Student: The target is the small ribosomal subunit protein bS6 from a candidate-phylum bacterium.
Target sequence: MSYELMLILKPLLPEDLKSKVLKKIENHLKNSKGKIDSQDVWGKRHLAYPIKKHDEGYYVVYQISIPSESATGFQHELKLMGDVLRYVLIRDENNKGINVGEHKQEKSRRL
Starting binder, a nanobody: EVKLVESGGGLVQPGGSLRLSCAASGSISDYLAIGWYRQTPGKQRDLVADIIVGDIIAYGDSVKGRFTISRDNTKNTVYLQMNSLKPEDTAVYYCYGYYPGGPRYWGQGTQVTVSS

This is the structural model for those sequences.
Amino acid sequence: MSYELMLILKPLLPEDLKSKVLKKIENHLKNSKGKIDSQDVWGKRHLAYPIKKHDEGYYVVYQISIPSESATGFQHELKLMGDVLRYVLIRDENNKGINVGEHKQEKSRRL
Amino acid sequence: EVKLVESGGGLVQPGGSLRLSCAASGSISDYLAIGWYRQTPGKQRDLVADIIVGDIIAYGDSVKGRFTISRDNTKNTVYLQMNSLKPEDTAVYYCYGYYPGGPRYWGQGTQVTVSS
């Protein structure tokens, strides 16, 4: 099952992101039998309101594949990561135009 | 089909205010991100402001404190209130929307000119 994953990370140096946070996320994804299909770095942005006392965030958008039964456990692992200020995980079904029908929340997490 | 239509651009004196609107043909609650970029000739588009799902708002450095992004889900419209305008704010302002799994969608742009 394909998902969009948007991450807002602490404003770390790029190498720190690769050696700590992104590697951890990749390992969690691999342990959930998932993979990264693509990455789009949006970079550092100023936040209108601080998140966990940070007034900037480093934005990364991923396309990922993961078994849908593993998505909750993967989200739990992201929640435990202190360098992840916020995340959004949305199932990639919007090309059908119906998605959640009732407009009850998608299974995305809110902080 | 995604369609974004900007309005509210024009000529304004320094220190003035202007309000831009972006009407979306689909539901704005379905976008992962919606907001505004601007472009001057010969330069890349720069972030002005956007709203990410979950009401996460970000601003470009040069407009923080002067511009305010907002949305009205009833009218399916995103607004950019621009206060204390400066000649440096002169640009074409583009509404954009990002649908999960899709490309970024762009409006046609609206010209804002700040000149005495």
């Amino acid at each position: 099952m394909s998902y969009e994953l948007m991450l807002i990370l602490k404003p770390l140096l790029p190498e720190d992101l690769k050696s700590k946070v992104l590697k951890k996320i990749e390992n969690h994804l691999k342990n959930s039998k998932g993979k990264i299909d693509s990455q789009d770095v949006w970079g550092k942005r100023h936040l209108a309101y601080p998140i966990k006392k940070h007034d900037e965030g480093y934005y990364v958008v991923y396309q990922i594949s993961i078994p849908s039964e593993s998505a909750t456990g993967f989200q739990h692992e992201l929640k435990l990561m202190g360098d992840v200020l916020r995340y959004v995980l949305i199932r990639d079904e919007n090309n059908k135009g119906i998605n959640v029908g009732e407009h009850k929340q998608e299974k995305s997490r809110r902080l | 089909e995604v369609k974004l239509v900007e309005s509210g651009g024009g000529l304004v004196q320094p220190g003035g205010s202007l309000r831009l609107s972006c009407a979306a043909s689909g539901s704005i609650s379905d976008y992962l991100a919606i907001g505004w970029y601007r472009q001057t000739p010969g330069k890349q588009r720069d972030l002005v402001a956007d709203i990410i799902v979950g009401d996460i708002i970000a601003y470009g450095d040069s407009v923080k404190g002067r511009f305010t992004i907002s949305r009205d889900n009833t009218k399916n419209t995103v607004y950019l209130q621009m206060n204390s305008l400066k000649p440096e704010d002169t640009a074409v302002y583009y509404c954009y929307g990002y649908y999960p799994g899709g490309p970024r969608y762009w409006g046609q742009g609206t010209q804002v000119t700040v000149s005495s």
Nothing here has been tested at the bench: the structures and the effects on binding are all computed. To start with residue 54 in the second binding loop, what does tryptophan in place of Gly54 do to affinity for the target?

Tutor: It is predicted to leave it about where it was. Gly54 has no steady contact with the target, and neither does the tryptophan. A large aromatic side chain probably adds little when it finds no target surface to cover. Gly54 stays in the best design so far.

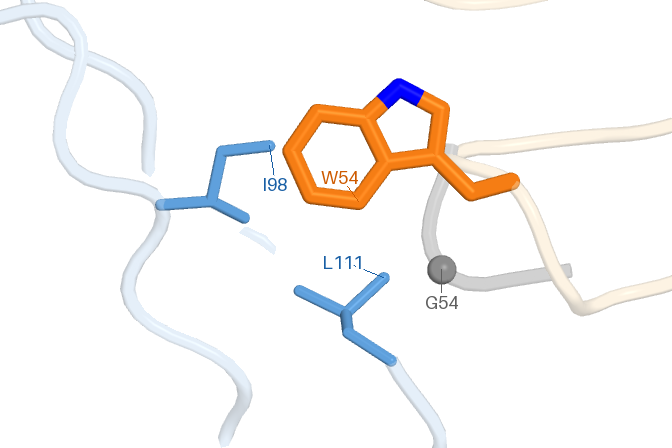
Tryptophan in place of Gly54, with the old side chain in gray, the new one in orange and the target's Ile98 and Leu111 in blue. The close-ups each come from a single predicted structure, whose polar contacts are dashed; some don't hold up in repeat predictions, and the text doesn't count them.

Student: Two positions along is Ile56. Tighter or looser binding after tyrosine in place of Ile56?

Tutor: Much looser, by prediction. The binder's Ile56 rests against the target's Ile8, one greasy side chain on another. With tyrosine, the model no longer settles on a reliable placement of the binder, so there are no new contacts to read. Tyrosine is bulkier and more polar, which may suit this spot poorly. Ile56 is kept.

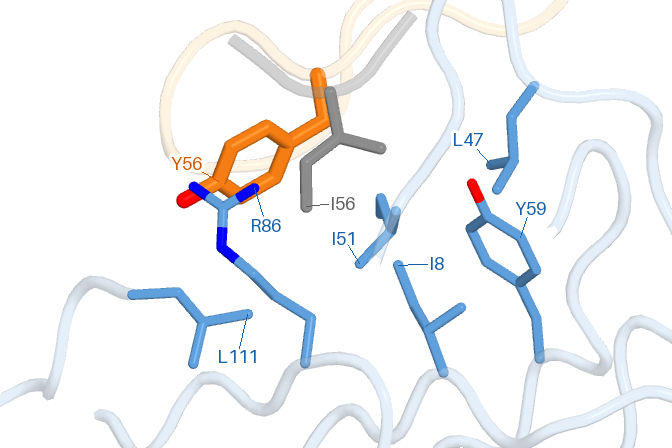
Tyrosine in place of Ile56, near the target's Ile8, Leu47, Ile51, Tyr59, Arg86 and Leu111.

Student: Now the third binding loop. Hypothetically, would lysine in place of Gly101 make this binder worse at binding the target or better?

Tutor: Neither, according to the predictions; the two rank about the same. The backbone of residue 101 hydrogen-bonds to the target's Glu4 with either side chain. The lysine also reaches the target's Gln63 and forms a salt bridge with its Asp92, while the whole pose shifts. The contacts don't show why that extra salt bridge brings no gain. Gly101 remains.

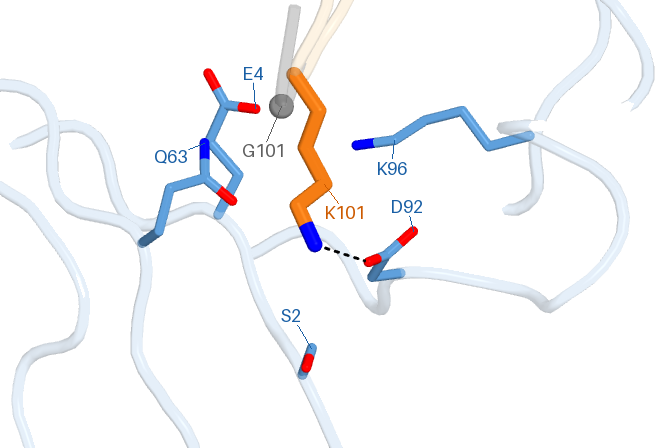
Lysine in place of Gly101, with the target's Ser2, Glu4, Gln63, Asp92 and Lys96.

Student: The next mutant has two replacements in that loop: serine in place of Tyr98 and aspartate in place of Gly101. What do they do to affinity together?

Tutor: They are predicted to reduce it severely. Before the change, the binder's Tyr98 hydrogen-bonds to the target's Glu4 and lies against Glu4, Trp42 and Val61, while Gly101 offers its backbone to Glu4. Afterwards no dependable pose remains. Serine is too small to cover what tyrosine covers, and aspartate brings a negative charge near Glu4, so either could plausibly hurt. The pair can't be split, and both original residues stay.

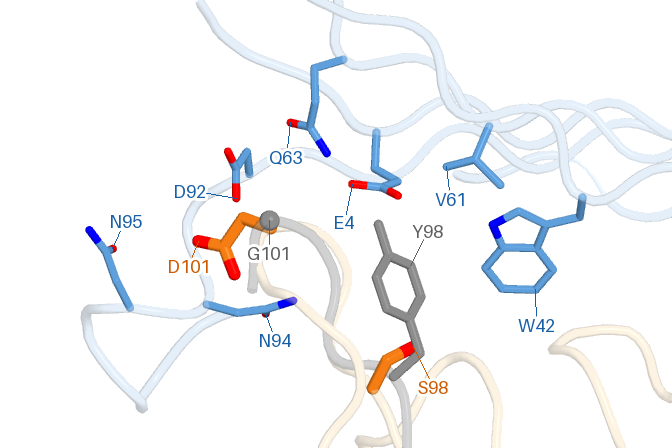
Serine in place of Tyr98 and aspartate in place of Gly101, with the target's Glu4, Trp42, Val61, Gln63, Asp92, Asn94 and Asn95.

Student: Another pair, across two loops: serine in place of Tyr59 and threonine in place of Pro100. Tighter or looser?

Tutor: Far looser, the model suggests. Tyr59, in the second loop, pairs backbone to backbone with the target's His46 and lies against its Ala48. Pro100, in the third, touches the target's Glu4. The double mutant has no trustworthy pose. Losing tyrosine's broad surface is one possible reason, but this mutant doesn't say which replacement matters. Neither is carried forward.

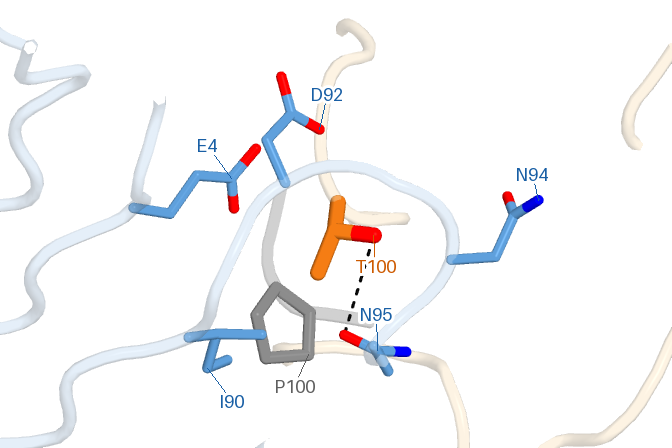
Threonine in place of Pro100, with the target's Glu4, Ile90, Asp92, Asn94 and Asn95.

Student: Tyr59 comes up again, this time as asparagine, together with alanine in place of Arg104 in the third loop. Would that pair make the binder worse or better?

Tutor: Much worse, in the computed ranking. Arg104 lies against the target's Trp42 but also sits close to the target's Arg45, a like charge. Removing it should relieve that repulsion, yet the mutant has no reliable pose. Asparagine, like serine, lacks tyrosine's ring, which may be part of the problem, though the two replacements can't be separated here. Tyr59 and Arg104 both stay.

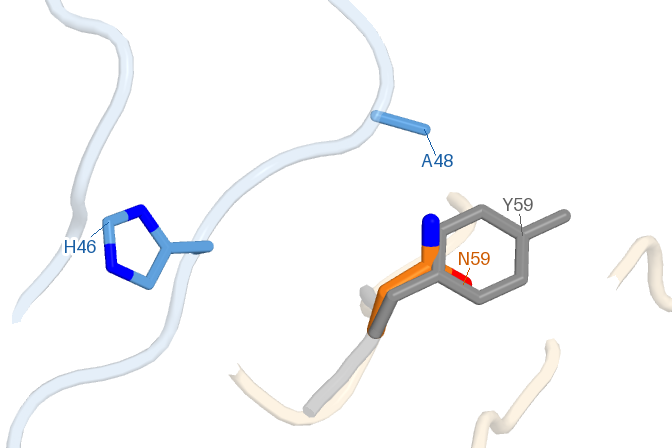
Asparagine in place of Tyr59, with the target's His46 and Ala48.

Student: Asp50 sits at the start of the second loop. What does serine in place of Asp50 do to affinity?

Tutor: It lowers it drastically, by prediction. Asp50 forms a salt bridge with the target's Arg45. Serine has no charge to offer that arginine, and the binder's placement becomes unreliable. The lost charge pairing is the likely reason. Asp50 is retained.

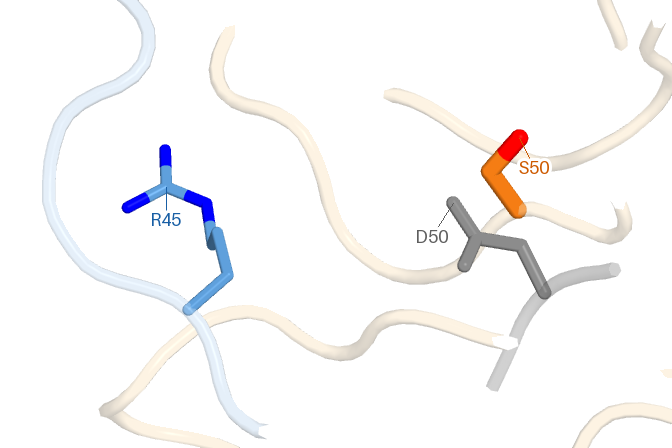
Serine in place of Asp50, with the target's Arg45.

Student: Next, leucine in place of Ile52 in the second loop, together with tyrosine in place of Arg104. Tighter or looser binding?

Tutor: Much tighter, as modelled, so both replacements carry forward into a new best design so far. Leu52 keeps Ile52's contacts with the target's Met6 and Tyr59 and adds Trp42. The larger change is at 104. Tyr104 hydrogen-bonds to the target's Asp40 and Trp42, pairs backbone to backbone with Ser108, and lies against Asp40, Trp42, Arg109, Arg110 and Leu111. The pose shifts too, bringing the binder's Leu4 and Tyr37 onto the target's tail, at Gln105 and Leu111. Swapping a charge that sat near Arg45 for an aromatic ring probably helps, but the pair was made together, so leucine's share is unknown.

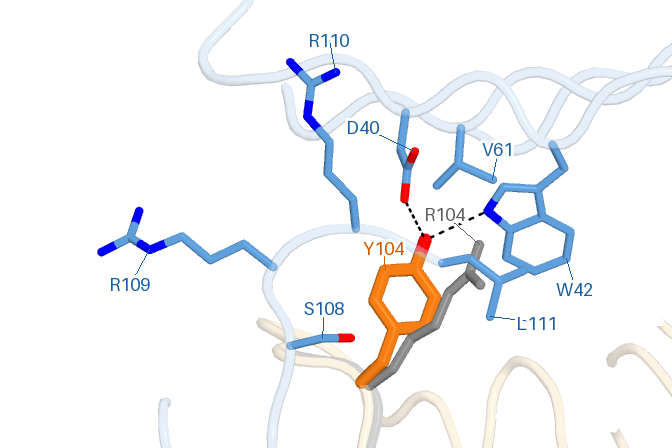
Tyrosine in place of Arg104, with the target's Asp40, Trp42, Val61, Ser108, Arg109, Arg110 and Leu111.

Student: From that design, take isoleucine in place of Leu32 in the first loop and serine in place of Ile57 in the second. Would this be worse or better at binding?

Tutor: Far worse, the predictions say. Ile32 still touches the target's Glu4 and Met6 but loses Ile90. Ser57 keeps the backbone pairing with the target's Ala48 but loses the side-chain contact. Further off, Leu4 lets go of Gln105, and Tyr104 loses its backbone pairing with Ser108. Serine's small, polar side chain is a poor stand-in for isoleucine on a greasy neighbor, but the blame can't be divided. Leu32 and Ile57 stay.

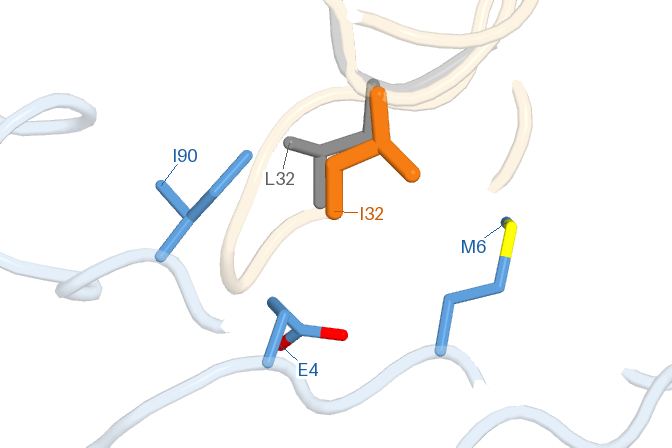
Isoleucine in place of Leu32, with the target's Glu4, Met6 and Ile90.

Student: Two more in the second loop: lysine in place of Val53 and aspartate in place of Ala58. What happens to affinity?

Tutor: A large drop is predicted. Val53 sits against the target's Val88 and Ile90, and Ala58 against its Arg45. The mutant has no dependable pose. A charged lysine is a likely misfit on two greasy residues. Aspartate near Arg45 might have been expected to help, and the contacts don't explain why the pair fails. Val53 and Ala58 are kept.

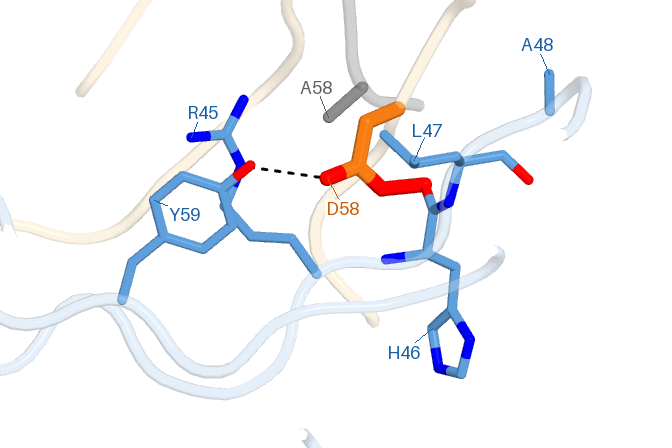
Aspartate in place of Ala58, with the target's Arg45, His46, Leu47, Ala48 and Tyr59.

Student: Ala33, in the first loop, faces the target's Trp42. Tighter or looser after valine in place of Ala33?

Tutor: Looser, by a plain but not extreme margin in the predictions. Valine still touches Trp42, but its neighbors rearrange: the binder's Leu32 loses the target's Glu4 and Ile90, and Tyr98 loses Val61. Pro100 picks up Glu4 and Ile90, evidently without making up the difference. Valine's extra bulk may be what disturbs the fit. Ala33 stays.

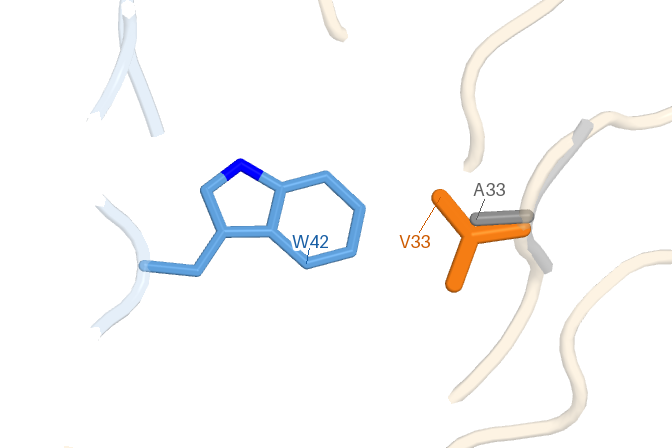
Valine in place of Ala33, with the target's Trp42.

Student: In the best design so far, Pro100 only grazes the target's Glu4 and Asp92. Would phenylalanine in place of Pro100 make the binder worse or better?

Tutor: Much worse, in the model's ranking, even though residue 100 itself gains contacts. Phe100 lies against the target's Glu4, Ile90, Arg91 and Asp92. But the pose shifts, and the hold on the target's tail suffers: Leu4 loses Gln105, Tyr37 loses Leu111, and Arg45 of the binder loses its salt bridge with Glu106. The bulky ring probably gains locally at the expense of better contacts elsewhere. Pro100 remains.

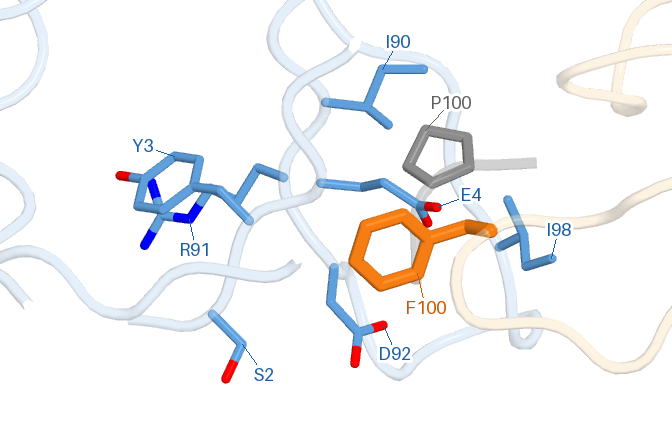
Phenylalanine in place of Pro100, with the target's Ser2, Tyr3, Glu4, Ile90, Arg91, Asp92 and Ile98.

Student: Tyr105 is at the end of the third loop, against the target's Gln105 and Lys107. What does glutamate in place of Tyr105 do to affinity?

Tutor: It cuts it sharply, by prediction. Glutamate makes no lasting contact with the target, despite the positive Lys107 nearby. The pose shifts, and the same three tail contacts go: Leu4 to Gln105, Tyr37 to Leu111, and the binder's Arg45 to Glu106. Losing the aromatic surface seems the likeliest cause. Tyr105 is kept.

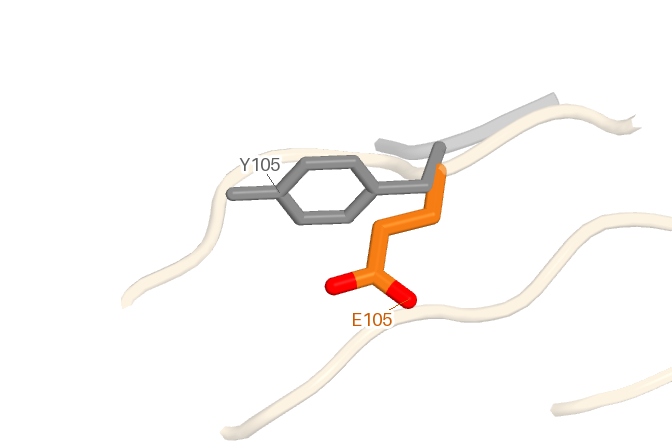
Glutamate in place of Tyr105, with no target residue close enough to be drawn.

Student: Back to Tyr104, which arrived with Leu52. Tighter or looser after histidine in place of Tyr104?

Tutor: Far looser, as computed. Tyr104 has its hydrogen bonds to the target's Asp40 and Trp42 and a wide contact running to Leu111. With histidine, no reliable pose survives. Histidine is aromatic and polar but smaller, and probably can't cover the same surface. Tyr104 stays.

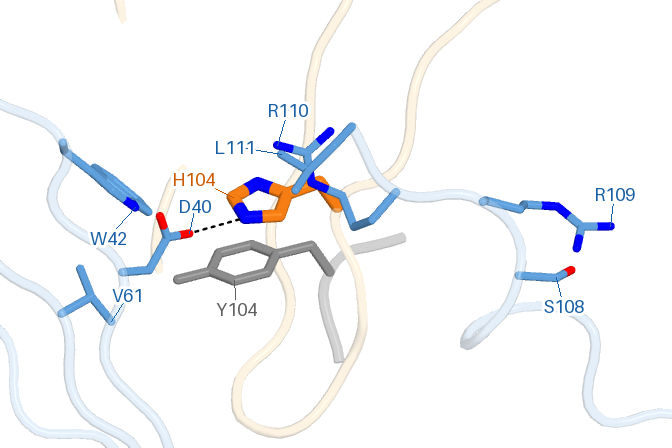
Histidine in place of Tyr104, with the target's Asp40, Trp42, Val61, Ser108, Arg109, Arg110 and Leu111.

Student: Tyr59 has only been changed alongside other residues. On its own, would phenylalanine in place of Tyr59 be worse or better?

Tutor: Neither; the predicted ranking is about the same. Phe59 keeps both the backbone pairing with the target's His46 and the contact with its Ala48. Phenylalanine is tyrosine without the hydroxyl, so that group appears dispensable here. Tyr59 remains in the best design so far.

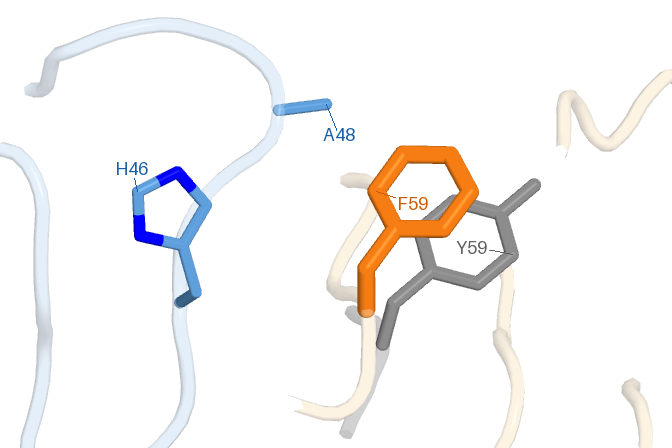
Phenylalanine in place of Tyr59, with the target's His46 and Ala48.

Student: Lysine in place of Gly101 returns, now joined by glutamine in place of Tyr105. What does the pair do to affinity?

Tutor: It is expected to reduce it greatly. Lys101 again forms its salt bridge with the target's Asp92 and keeps the backbone bond to Glu4. Gln105 of the binder finds no steady contact, and the three tail contacts lost with glutamate are lost again. Since the lysine alone was neutral in the starting design, the missing tyrosine ring is the likelier culprit, though the lysine was never tried alone in this newer design. Neither replacement is kept.

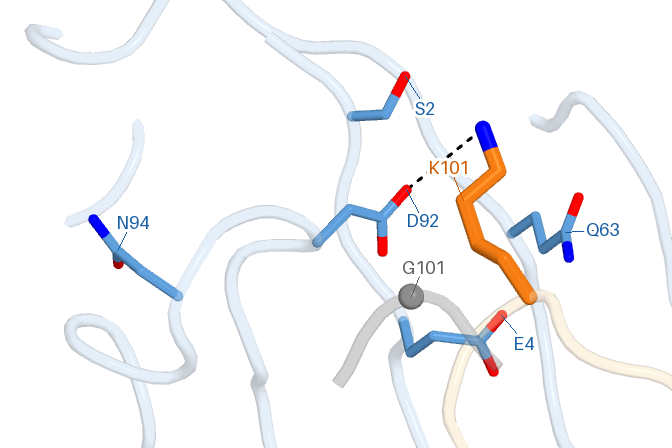
Lysine in place of Gly101, with the target's Ser2, Glu4, Gln63, Asp92 and Asn94.

Student: One more change at 104: tighter or looser after leucine in place of Tyr104?

Tutor: Much looser, the predictions indicate, with no dependable pose. Leucine is greasy but has neither a ring nor a polar group to replace tyrosine's hydrogen bonds to the target's Asp40 and Trp42. That probably leaves too much unsatisfied. Tyr104 stays.

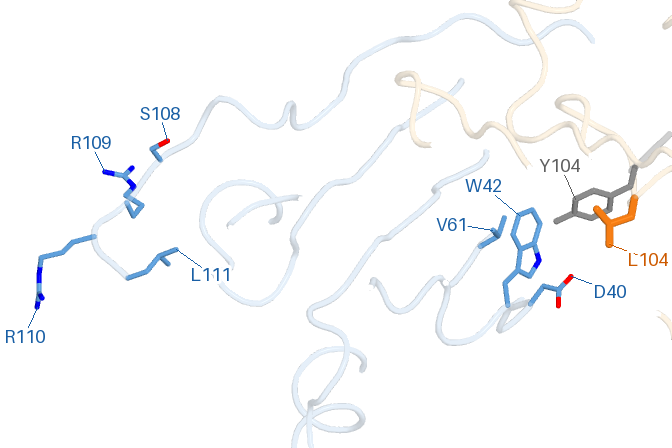
Leucine in place of Tyr104, with the target's Asp40, Trp42, Val61, Ser108, Arg109, Arg110 and Leu111.

Student: And residue 58, where alanine sits against the target's Arg45: would glycine in place of Ala58 make the binder worse or better?

Tutor: Better, by a plain margin in the predictions, so glycine carries forward. Gly58 itself only grazes the target's Arg45, His46 and Tyr59. The gains are next door: Asp50 now lies closer against Arg45 as well as holding its salt bridge, and Tyr98 regains the target's Trp42. Removing a small side chain may give those neighbors room.

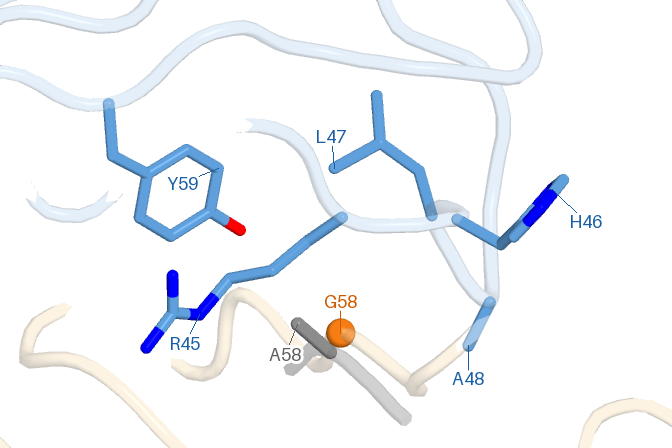
Glycine in place of Ala58, with the target's Arg45, His46, Leu47, Ala48 and Tyr59.

Student: Which design ends up on top?

Tutor: The last one, with Leu52, Gly58 and Tyr104. It is predicted to bind far better than the starting nanobody.
Final sequence: EVKLVESGGGLVQPGGSLRLSCAASGSISDYLAIGWYRQTPGKQRDLVADILVGDIIGYGDSVKGRFTISRDNTKNTVYLQMNSLKPEDTAVYYCYGYYPGGPYYWGQGTQVTVSS

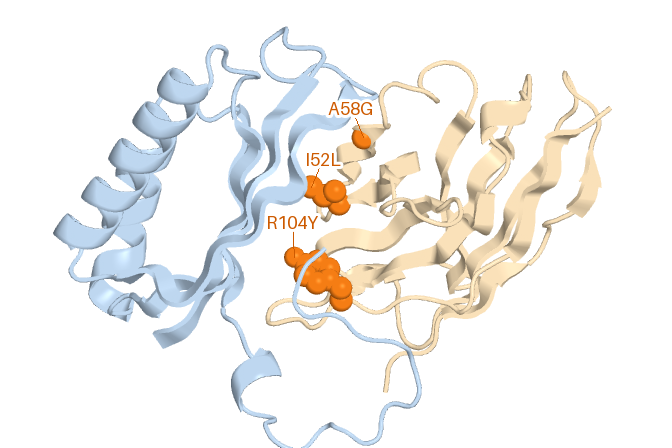
The whole final complex, target in pale blue and binder in pale orange, with the side chains that differ from the start as orange spheres.

Student: What, then, does this target want from a binder?

Tutor: The predictions favor a large aromatic residue with a polar group at 104, reaching the target's Asp40, Trp42 and tail; histidine and leucine both fail there. They favor tyrosine at 105, since glutamate fails alone and glutamine fails in a pair. At 50 they favor a negative charge for the target's Arg45. Position 56 wants a greasy side chain against Ile8, and 53 probably does too, against Val88, though lysine was tried there only in a pair. At 59 an aromatic ring works with or without its hydroxyl; serine and asparagine failed only in company.

Small residues suit 33 and 58: valine costs affinity at 33, while glycine improves on alanine at 58. Tyr98, Leu32 and Ile57 look worth keeping, but each was changed only alongside another residue. Leu52 is compatible with the best design, its own contribution unproven. Position 54 seems indifferent to size.

What to avoid is bulk at 100, where phenylalanine gains contacts locally but loses the tail, and trust in a single new salt bridge, since lysine at 101 gains one with no predicted benefit. A replacement is best judged by what the whole interface keeps, as well as by what the new side chain touches.